# Side-chain chemistry at a nanobody interface with an Mce-associated membrane protein

A surface that mixes hydrophobic side chains, charged groups and exposed backbone poses a problem of balance: a binder must cover the nonpolar parts while compensating the polar ones for the water they lose. The site studied here, on an Mce-associated membrane protein from Amycolatopsis, presented such a mixture across its helices, strands and loops. Every effect on binding described below, like every structure, was computed rather than measured.

The target sequence, which may represent one domain of the protein, was: MKAMTRIAAFLAAVATASAAWFGYSWWDASNDDGVARATVREEALQVGRQAVAALTTLDYRQAEQGYQNWLNLSGGALHDELARDREGGLGRIGQAKTVTTGRVVDAAVTEVDSGGGTAEVIASVELEVRPEGGEAVTKHNRFRAGLNRTPDGWRVTSLGQVPVTDTGKR

The starting binder, a nanobody (VHH) of 117 residues, was: EVQLVESGGGLVQPGRSLTLSCAASGSASVFSADGWYRQAPGKQRELVAAISGVRTLYADSVKGRFTISRDNAKNSIYLQMNSLRPEDTALYYCARDDFLFGGHDYWGQGTQVTVSS

The predicted pose of the binder on its target:
Amino acid sequence: MKAMTRIAAFLAAVATASAAWFGYSWWDASNDDGVARATVREEALQVGRQAVAALTTLDYRQAEQGYQNWLNLSGGALHDELARDREGGLGRIGQAKTVTTGRVVDAAVTEVDSGGGTAEVIASVELEVRPEGGEAVTKHNRFRAGLNRTPDGWRVTSLGQVPVTDTGKR
Amino acid sequence: EVQLVESGGGLVQPGRSLTLSCAASGSASVFSADGWYRQAPGKQRELVAAISGVRTLYADSVKGRFTISRDNAKNSIYLQMNSLRPEDTALYYCARDDFLFGGHDYWGQGTQVTVSS
């Protein structure tokens, strides 16, 4: 019965190829999605750490360069606010006469949207604040940063210090 | 040194509006974290609204009725309070934490808001 044997062999080959193709397709889709999301999260974390450190660092003696660096790191609403307030901001920095250095102690990505175009990072920052002619003061603050992905890289669109929370302490 | 002075409190009828102002002295960065807090008699102080950068946060009890804003050029923080209720009666404080220029939290002395018929 050669015809029945060939028909059975053909059906088995089709079933085997279909199962392999569906298994590969499922495996490939799962791996690609997971790798892409993990990569975007890691990029957001690295940029977020660097940007928060830079946005919490300023030397009043190099205020224009430092302010321009903030503008270059920022996008969206944060950039627009910094640009709008440039003259006033530089004036306040010059009057305060401080050197502040931010060091990110720890950071985490708290959100990445499904498309990978926005992310949110929370960071713990150790700050050293040195007024002209004075001693440095060390403090610790938490910051929340919003980031958008652009063709030229990630930009910080919002930076907010975690607000003073007072439950029975003040 | 930063000093914070609140104003705009008073006695108002339920459903009316008030605007609180907080005039700050001393230098501030664009990144300062500012907020309004309130304390009713016999209760703990609670956060009402906060602003840091472009982000705002509101207590659930005031969301939709109160708006915090800041004018960096005037070094001032505002709280617009609409649709006031008797439970909004409290001493309202403003507070500032400006990490670039100082290492301390600063508080005002408070302004009384009383909502009563």

Residues were numbered sequentially along each chain, not by an antibody convention. In the starting model, the binder's first binding loop, CDR1, lay against target E81, R92, W70 and L159. CDR2 followed the target segment from S158 to P163, while CDR3 combined hydrophobic contacts with polar bonds to target K139, N141 and Q161. Each mutant was made from, and compared with, the current lead, meaning the best design up to that point.

## 1. A33T

A33T, in CDR1, was predicted to bind about as well as the starting design, which remained the current lead. Alanine had rested against target Q161, whereas threonine only grazed it, and some CDR2 contacts also lapsed, including that of binder A50 with target P163. The larger, branched side chain appeared to offer nothing useful here.

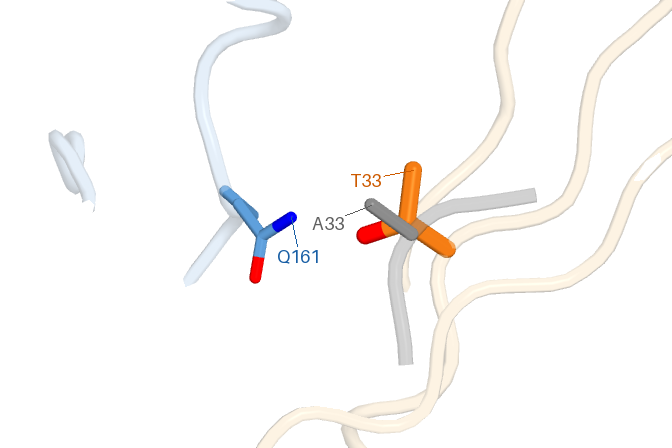
The A33T mutation beside target Q161, with the old side chain in gray, the new one in orange and the target in blue. Here and below, any dashes link polar atoms that lie close in one sampled model; the discussion ignores those that don't recur across predictions.

## 2. S52Q

S52Q, in CDR2, left predicted binding essentially unchanged and was not kept. Serine had contacted target G160 and Q161 and formed a hydrogen bond to the Q161 backbone. Glutamine retained only the G160 contact. That hydrogen bond therefore seemed dispensable, at least when another neutral, polar side chain took the place of serine.

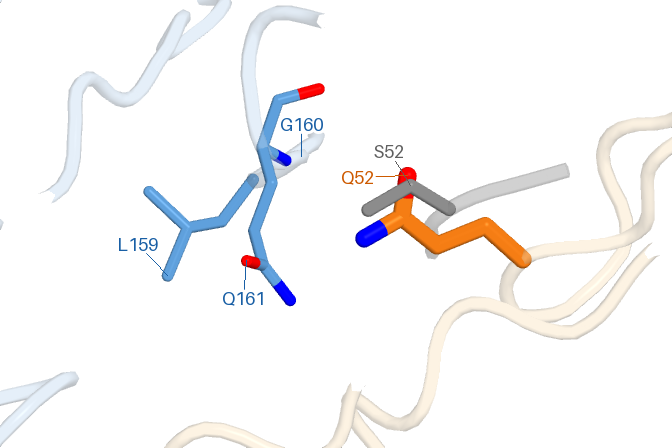
The S52Q mutation with target L159, G160 and Q161.

## 3. D97Y

The CDR3 mutant D97Y was predicted to bind more weakly and was set aside. Aspartate had formed a salt bridge with target K139 and hydrogen bonds with N141 and Q161, and its backbone had also bonded to Q161. Tyrosine merely leaned against K139. The loss probably arose because a bulky, uncharged ring could not replace a compact carboxylate among these polar partners.

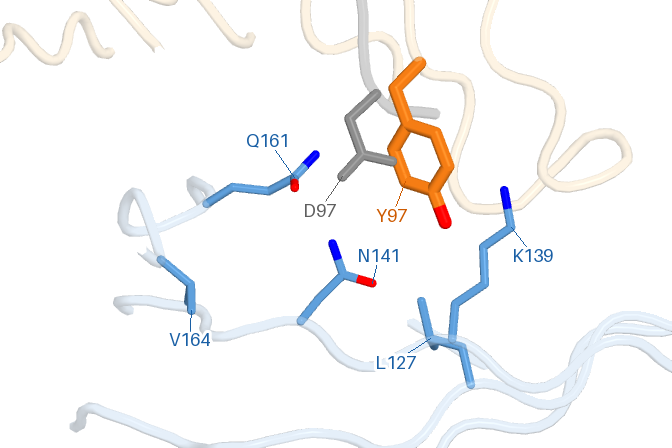
The D97Y mutation among target L127, K139, N141, Q161 and V164.

## 4. F101Y

F101Y, also in CDR3, made no appreciable difference to predicted binding, so phenylalanine stayed. Its ring had lain across the helical target residues R92, I93 and A96, and tyrosine kept R92 and I93. Nearby, target R92 exchanged a hydrogen bond with the backbone of binder A28 for one with binder S27. The added hydroxyl itself found no bonding partner on the target.

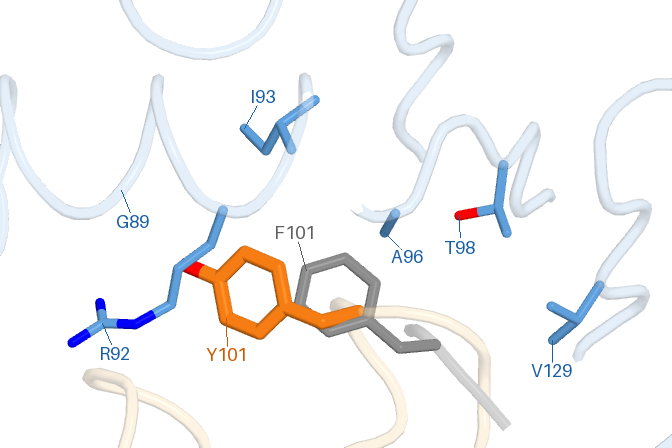
The F101Y mutation with target G89, R92, I93, A96, T98 and V129.

## 5. L57D

L57D, in CDR2, produced a predicted gain, and this mutant became the current lead. Leucine had scarcely reached target P163. Aspartate made fuller contact with that proline and formed a salt bridge with target R144. The likely benefit was that an underused hydrophobic side chain gave way to one complementing a nearby positive charge.

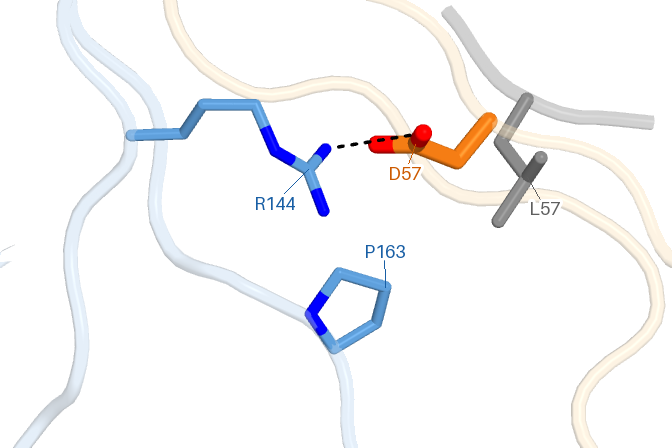
The L57D mutation beside target R144 and P163.

## 6. S52V

The S52V mutant was predicted to bind worse than the new lead and was dropped. Valine touched target G160 and Q161 but had no hydroxyl to sustain the hydrogen bond to the Q161 backbone. Since glutamine had lost that bond without penalty, the cost may have come from placing a nonpolar, branched group against polar backbone.

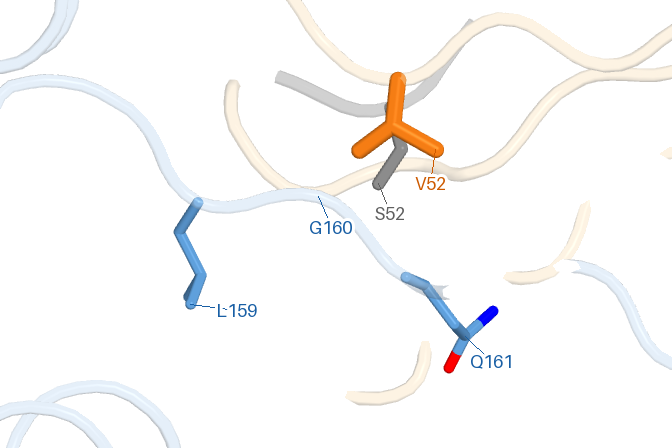
The S52V mutation alongside target L159, G160 and Q161.

## 7. R55F

With R55F in CDR2, the binder was predicted to bind more tightly, and the mutation was carried forward with L57D. Arginine had formed a salt bridge with target E120, but it had also held its positive charge close to target R144. Phenylalanine preserved contact with R144 and S158 and extended along the strand to L159 and G160. Relief of repulsion, together with broader packing, plausibly outweighed the lost salt bridge.

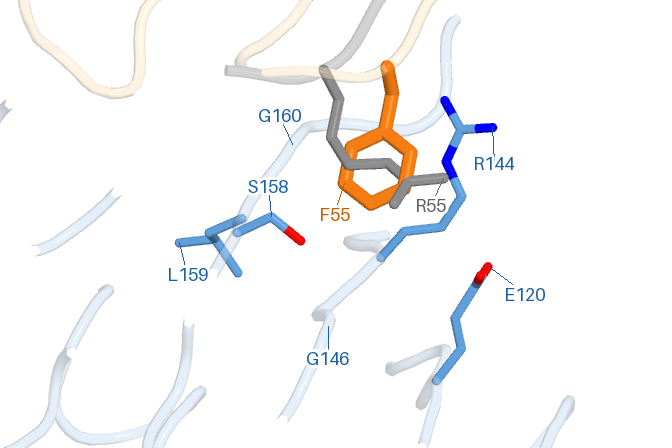
The R55F mutation among target E120, R144, G146, S158, L159 and G160.

## 8. F99E

F99E, in CDR3, was predicted to be roughly neutral for binding and was not adopted. Phenylalanine had nestled among target T56, L127, F143 and Q161. Glutamate gave up those contacts for a salt bridge with target K139, while binder D97 switched its own salt bridge from K139 to target K169. The rearranged charge pairs may have offset the lost packing.

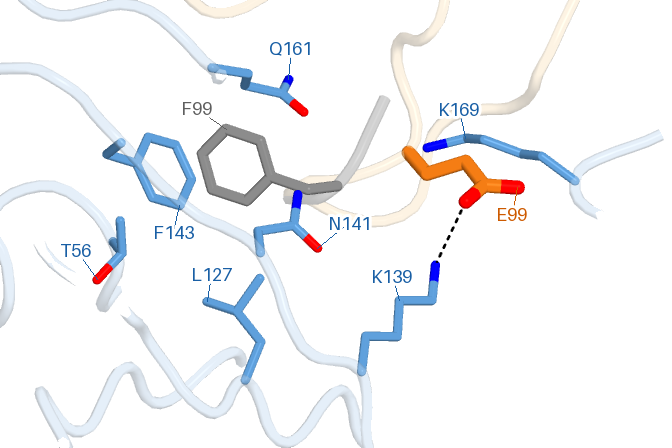
The F99E mutation with target T56, L127, K139, F143, Q161 and K169.

## 9. F99Y

Predicted binding was also little altered by F99Y, and the current lead stood. Tyrosine preserved the ring's contacts and added a hydrogen bond to the backbone of target L55, although binder S27 lost its bond to target R92. A new hydrogen bond need not yield a net benefit, since the hydroxyl must first give up its bonds to water.

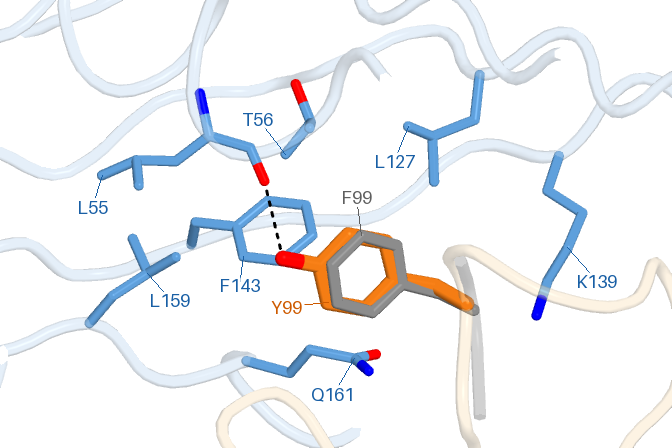
The F99Y mutation with target L55, T56, L127, F143 and Q161.

## 10. D57W

D57W brought a predicted loss, so aspartate was retained. Tryptophan still lay against target P163 but could not form the salt bridge with R144. Binder L47 and A50 also lost contact with target T165 and P163, respectively. Together with the earlier comparison against leucine, this suggested that negative charge mattered more here than hydrophobic bulk.

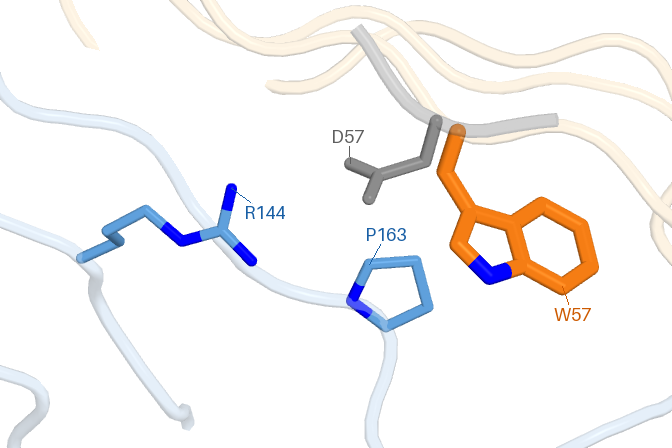
The D57W mutation beside target R144 and P163.

## 11. S52R

The S52R mutant was predicted to bind far more weakly and was discarded. Arginine kept the contacts of serine, including a hydrogen bond to the target Q161 backbone, and also reached P163, so its own contacts did not explain the result. However, binder A33, L47 and A50 lost their hold on target Q161, T165 and P163, respectively. The long, charged side chain may have disturbed the fit of its neighbours.

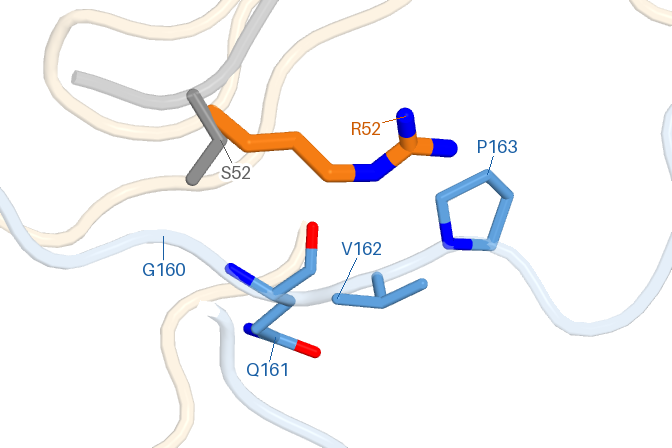
The S52R mutation alongside target G160, Q161, V162 and P163.

## 12. S27G

S27G, in CDR1, gave neither a predicted gain nor a loss and was not carried forward. Serine had formed a hydrogen bond with target R92, which glycine hardly touched. The bond apparently contributed little, as often happens when water can readily replace a polar partner.

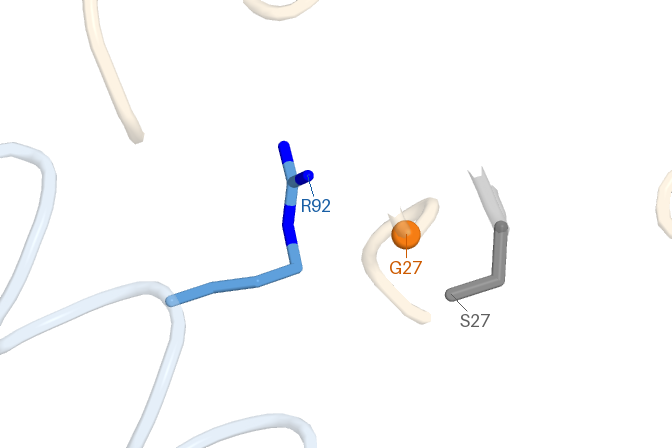
The S27G mutation beside target R92.

## 13. S52L

Binding was predicted to be worse with S52L, and serine again stayed. Leucine contacted target L159 and G160 but lost both the contact and the hydrogen bond with Q161. Binder F31 also parted from target L159, amid other shifts in CDR1 and CDR3. As with valine, a purely hydrophobic side chain seemed poorly suited to this stretch of backbone.

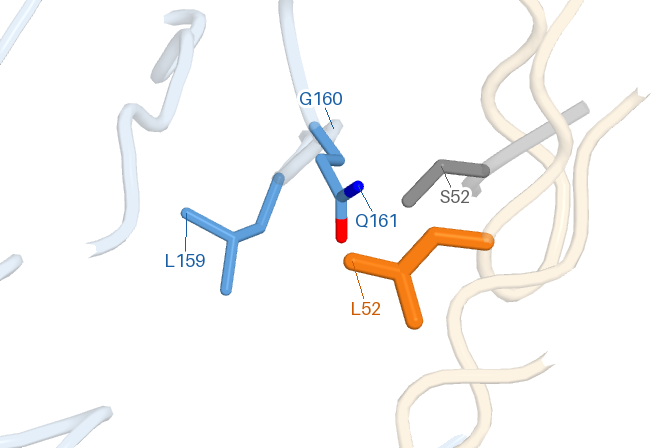
The S52L mutation with target L159, G160 and Q161.

## 14. D105Y

The CDR3 mutant D105Y was predicted to bind much like the current lead and did not replace it. Aspartate had rested against target R170, which tyrosine only brushed. Elsewhere, binder framework residue Y37 gained a hydrogen bond to the backbone of target V164. These changes near the end of the target chain were presumably minor or offset one another.

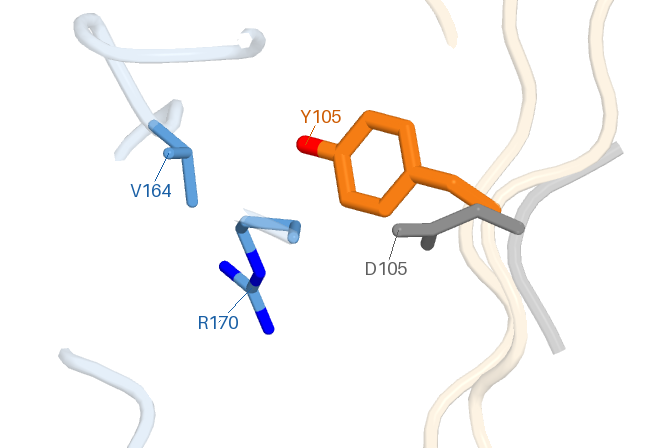
The D105Y mutation with target V164 and R170.

## 15. G103P

G103P, in CDR3, was predicted to bind better, and it joined L57D and R55F in the current lead. Glycine had made a backbone hydrogen bond to target K139. Proline relinquished it and settled against target V129, P131 and V137, a hydrophobic patch on the strands. Covering this patch probably favored the complex, and the proline ring may also have restricted the loop's flexibility.

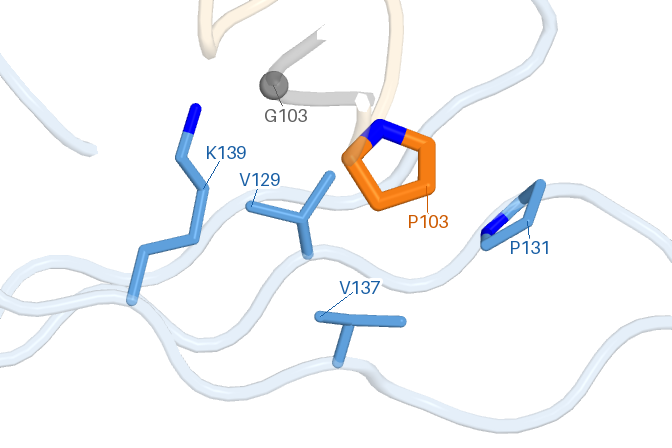
The G103P mutation among target V129, P131, V137 and K139.

## 16. S52G

A large predicted loss followed from S52G, which was rejected. Glycine made only glancing contact with target L159, G160 and Q161, and the hydrogen bond to the Q161 backbone vanished. Binder D57 also lost its salt bridge with target R144 and its contact with P163. Removing the side chain may have loosened CDR2 enough to displace useful interactions further along the loop.

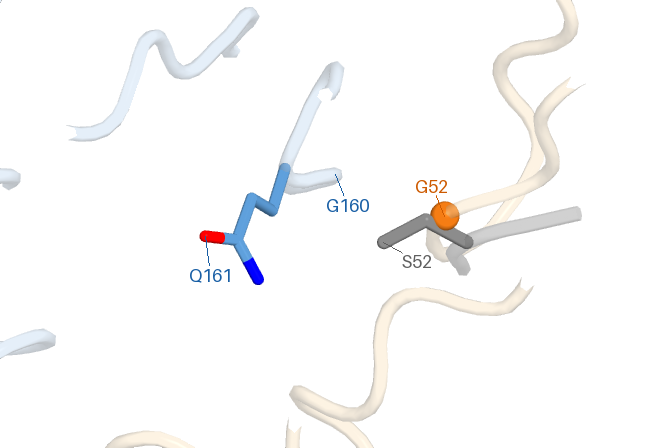
The S52G mutation beside target G160 and Q161.

## 17. V30T

V30T, in CDR1, had little effect on predicted binding, and valine was kept. Valine had touched the helical target residues E81 and L82, whereas threonine touched only L82. The two side chains have nearly the same shape, which may explain why exchanging a methyl for a hydroxyl was tolerated.

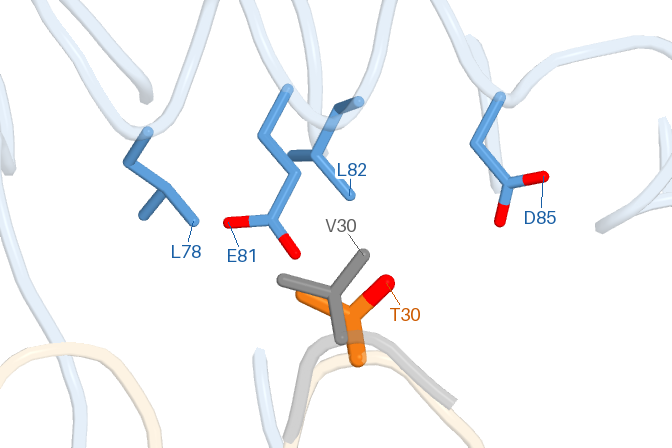
The V30T mutation with target L78, E81, L82 and D85.

## 18. F55W

The F55W mutant was predicted to bind about as tightly as the current lead, which was retained. Tryptophan reproduced the contacts of phenylalanine with target R144, S158, L159 and G160 and additionally reached A145. An uncharged aromatic ring seemed sufficient here, with no evident reward for enlarging it.

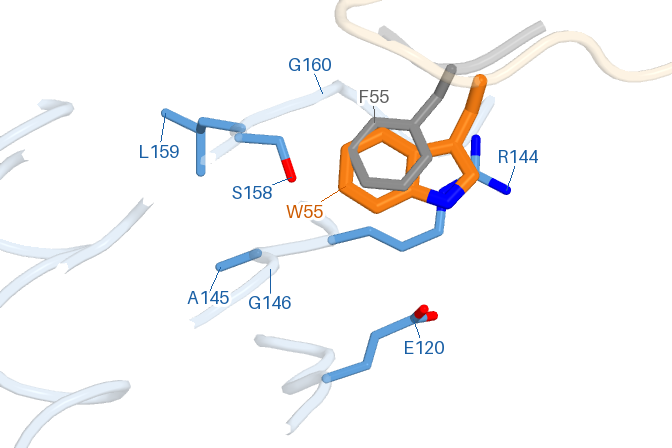
The F55W mutation among target R144, A145, S158, L159 and G160.

## The resulting design and the preferences of the site

The best design overall combined L57D, R55F and G103P. It was predicted to bind far better than the starting nanobody, and its interface was modelled with confidence.

Its sequence was: EVQLVESGGGLVQPGRSLTLSCAASGSASVFSADGWYRQAPGKQRELVAAISGVFTDYADSVKGRFTISRDNAKNSIYLQMNSLRPEDTALYYCARDDFLFGPHDYWGQGTQVTVSS

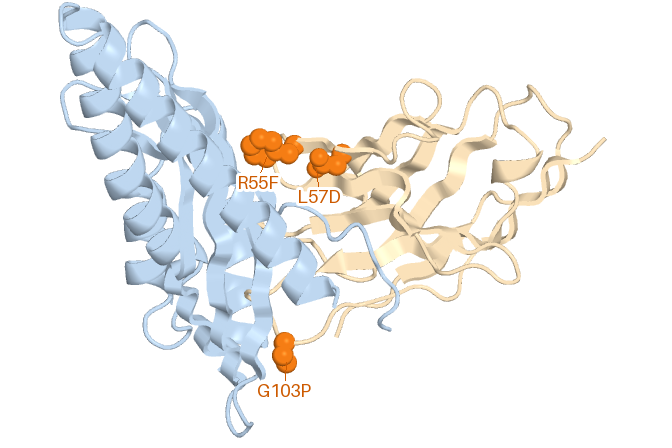
The whole final complex, with the target in pale blue, the binder in pale orange and the side chains that differ from the start as orange spheres.

In CDR2, the predictions favored an aspartate at binder position 57 to pair with target R144, and an uncharged aromatic at position 55 to cover the strand from S158 to G160. Position 52 called for a neutral, polar side chain. Serine suited it and glutamine was tolerated, although only tested in the starting design, whereas valine and leucine were predicted to bind worse, and arginine and glycine far worse.

In CDR3, the predictions favored aspartate at position 97, facing target K139 and N141, and proline at position 103, against target V129, P131 and V137. Binder F99 and F101 supplied further packing, but both accepted tyrosine, and position 99 even accepted glutamate. Binder F31 and L100 both contacted target W70, though neither was varied, so their importance remained untested. The mutations at positions 27, 30, 33 and 105 made little predicted difference.

The models thus argued against a positive charge at binder position 55, hydrophobic bulk in place of the aspartates at 57 and 97, and a nonpolar, positively charged or absent side chain at 52. They favored a binder that met the target's basic residues with acidic ones and covered its strand surfaces with rings, while keeping a neutral, polar group beside the backbone of target Q161.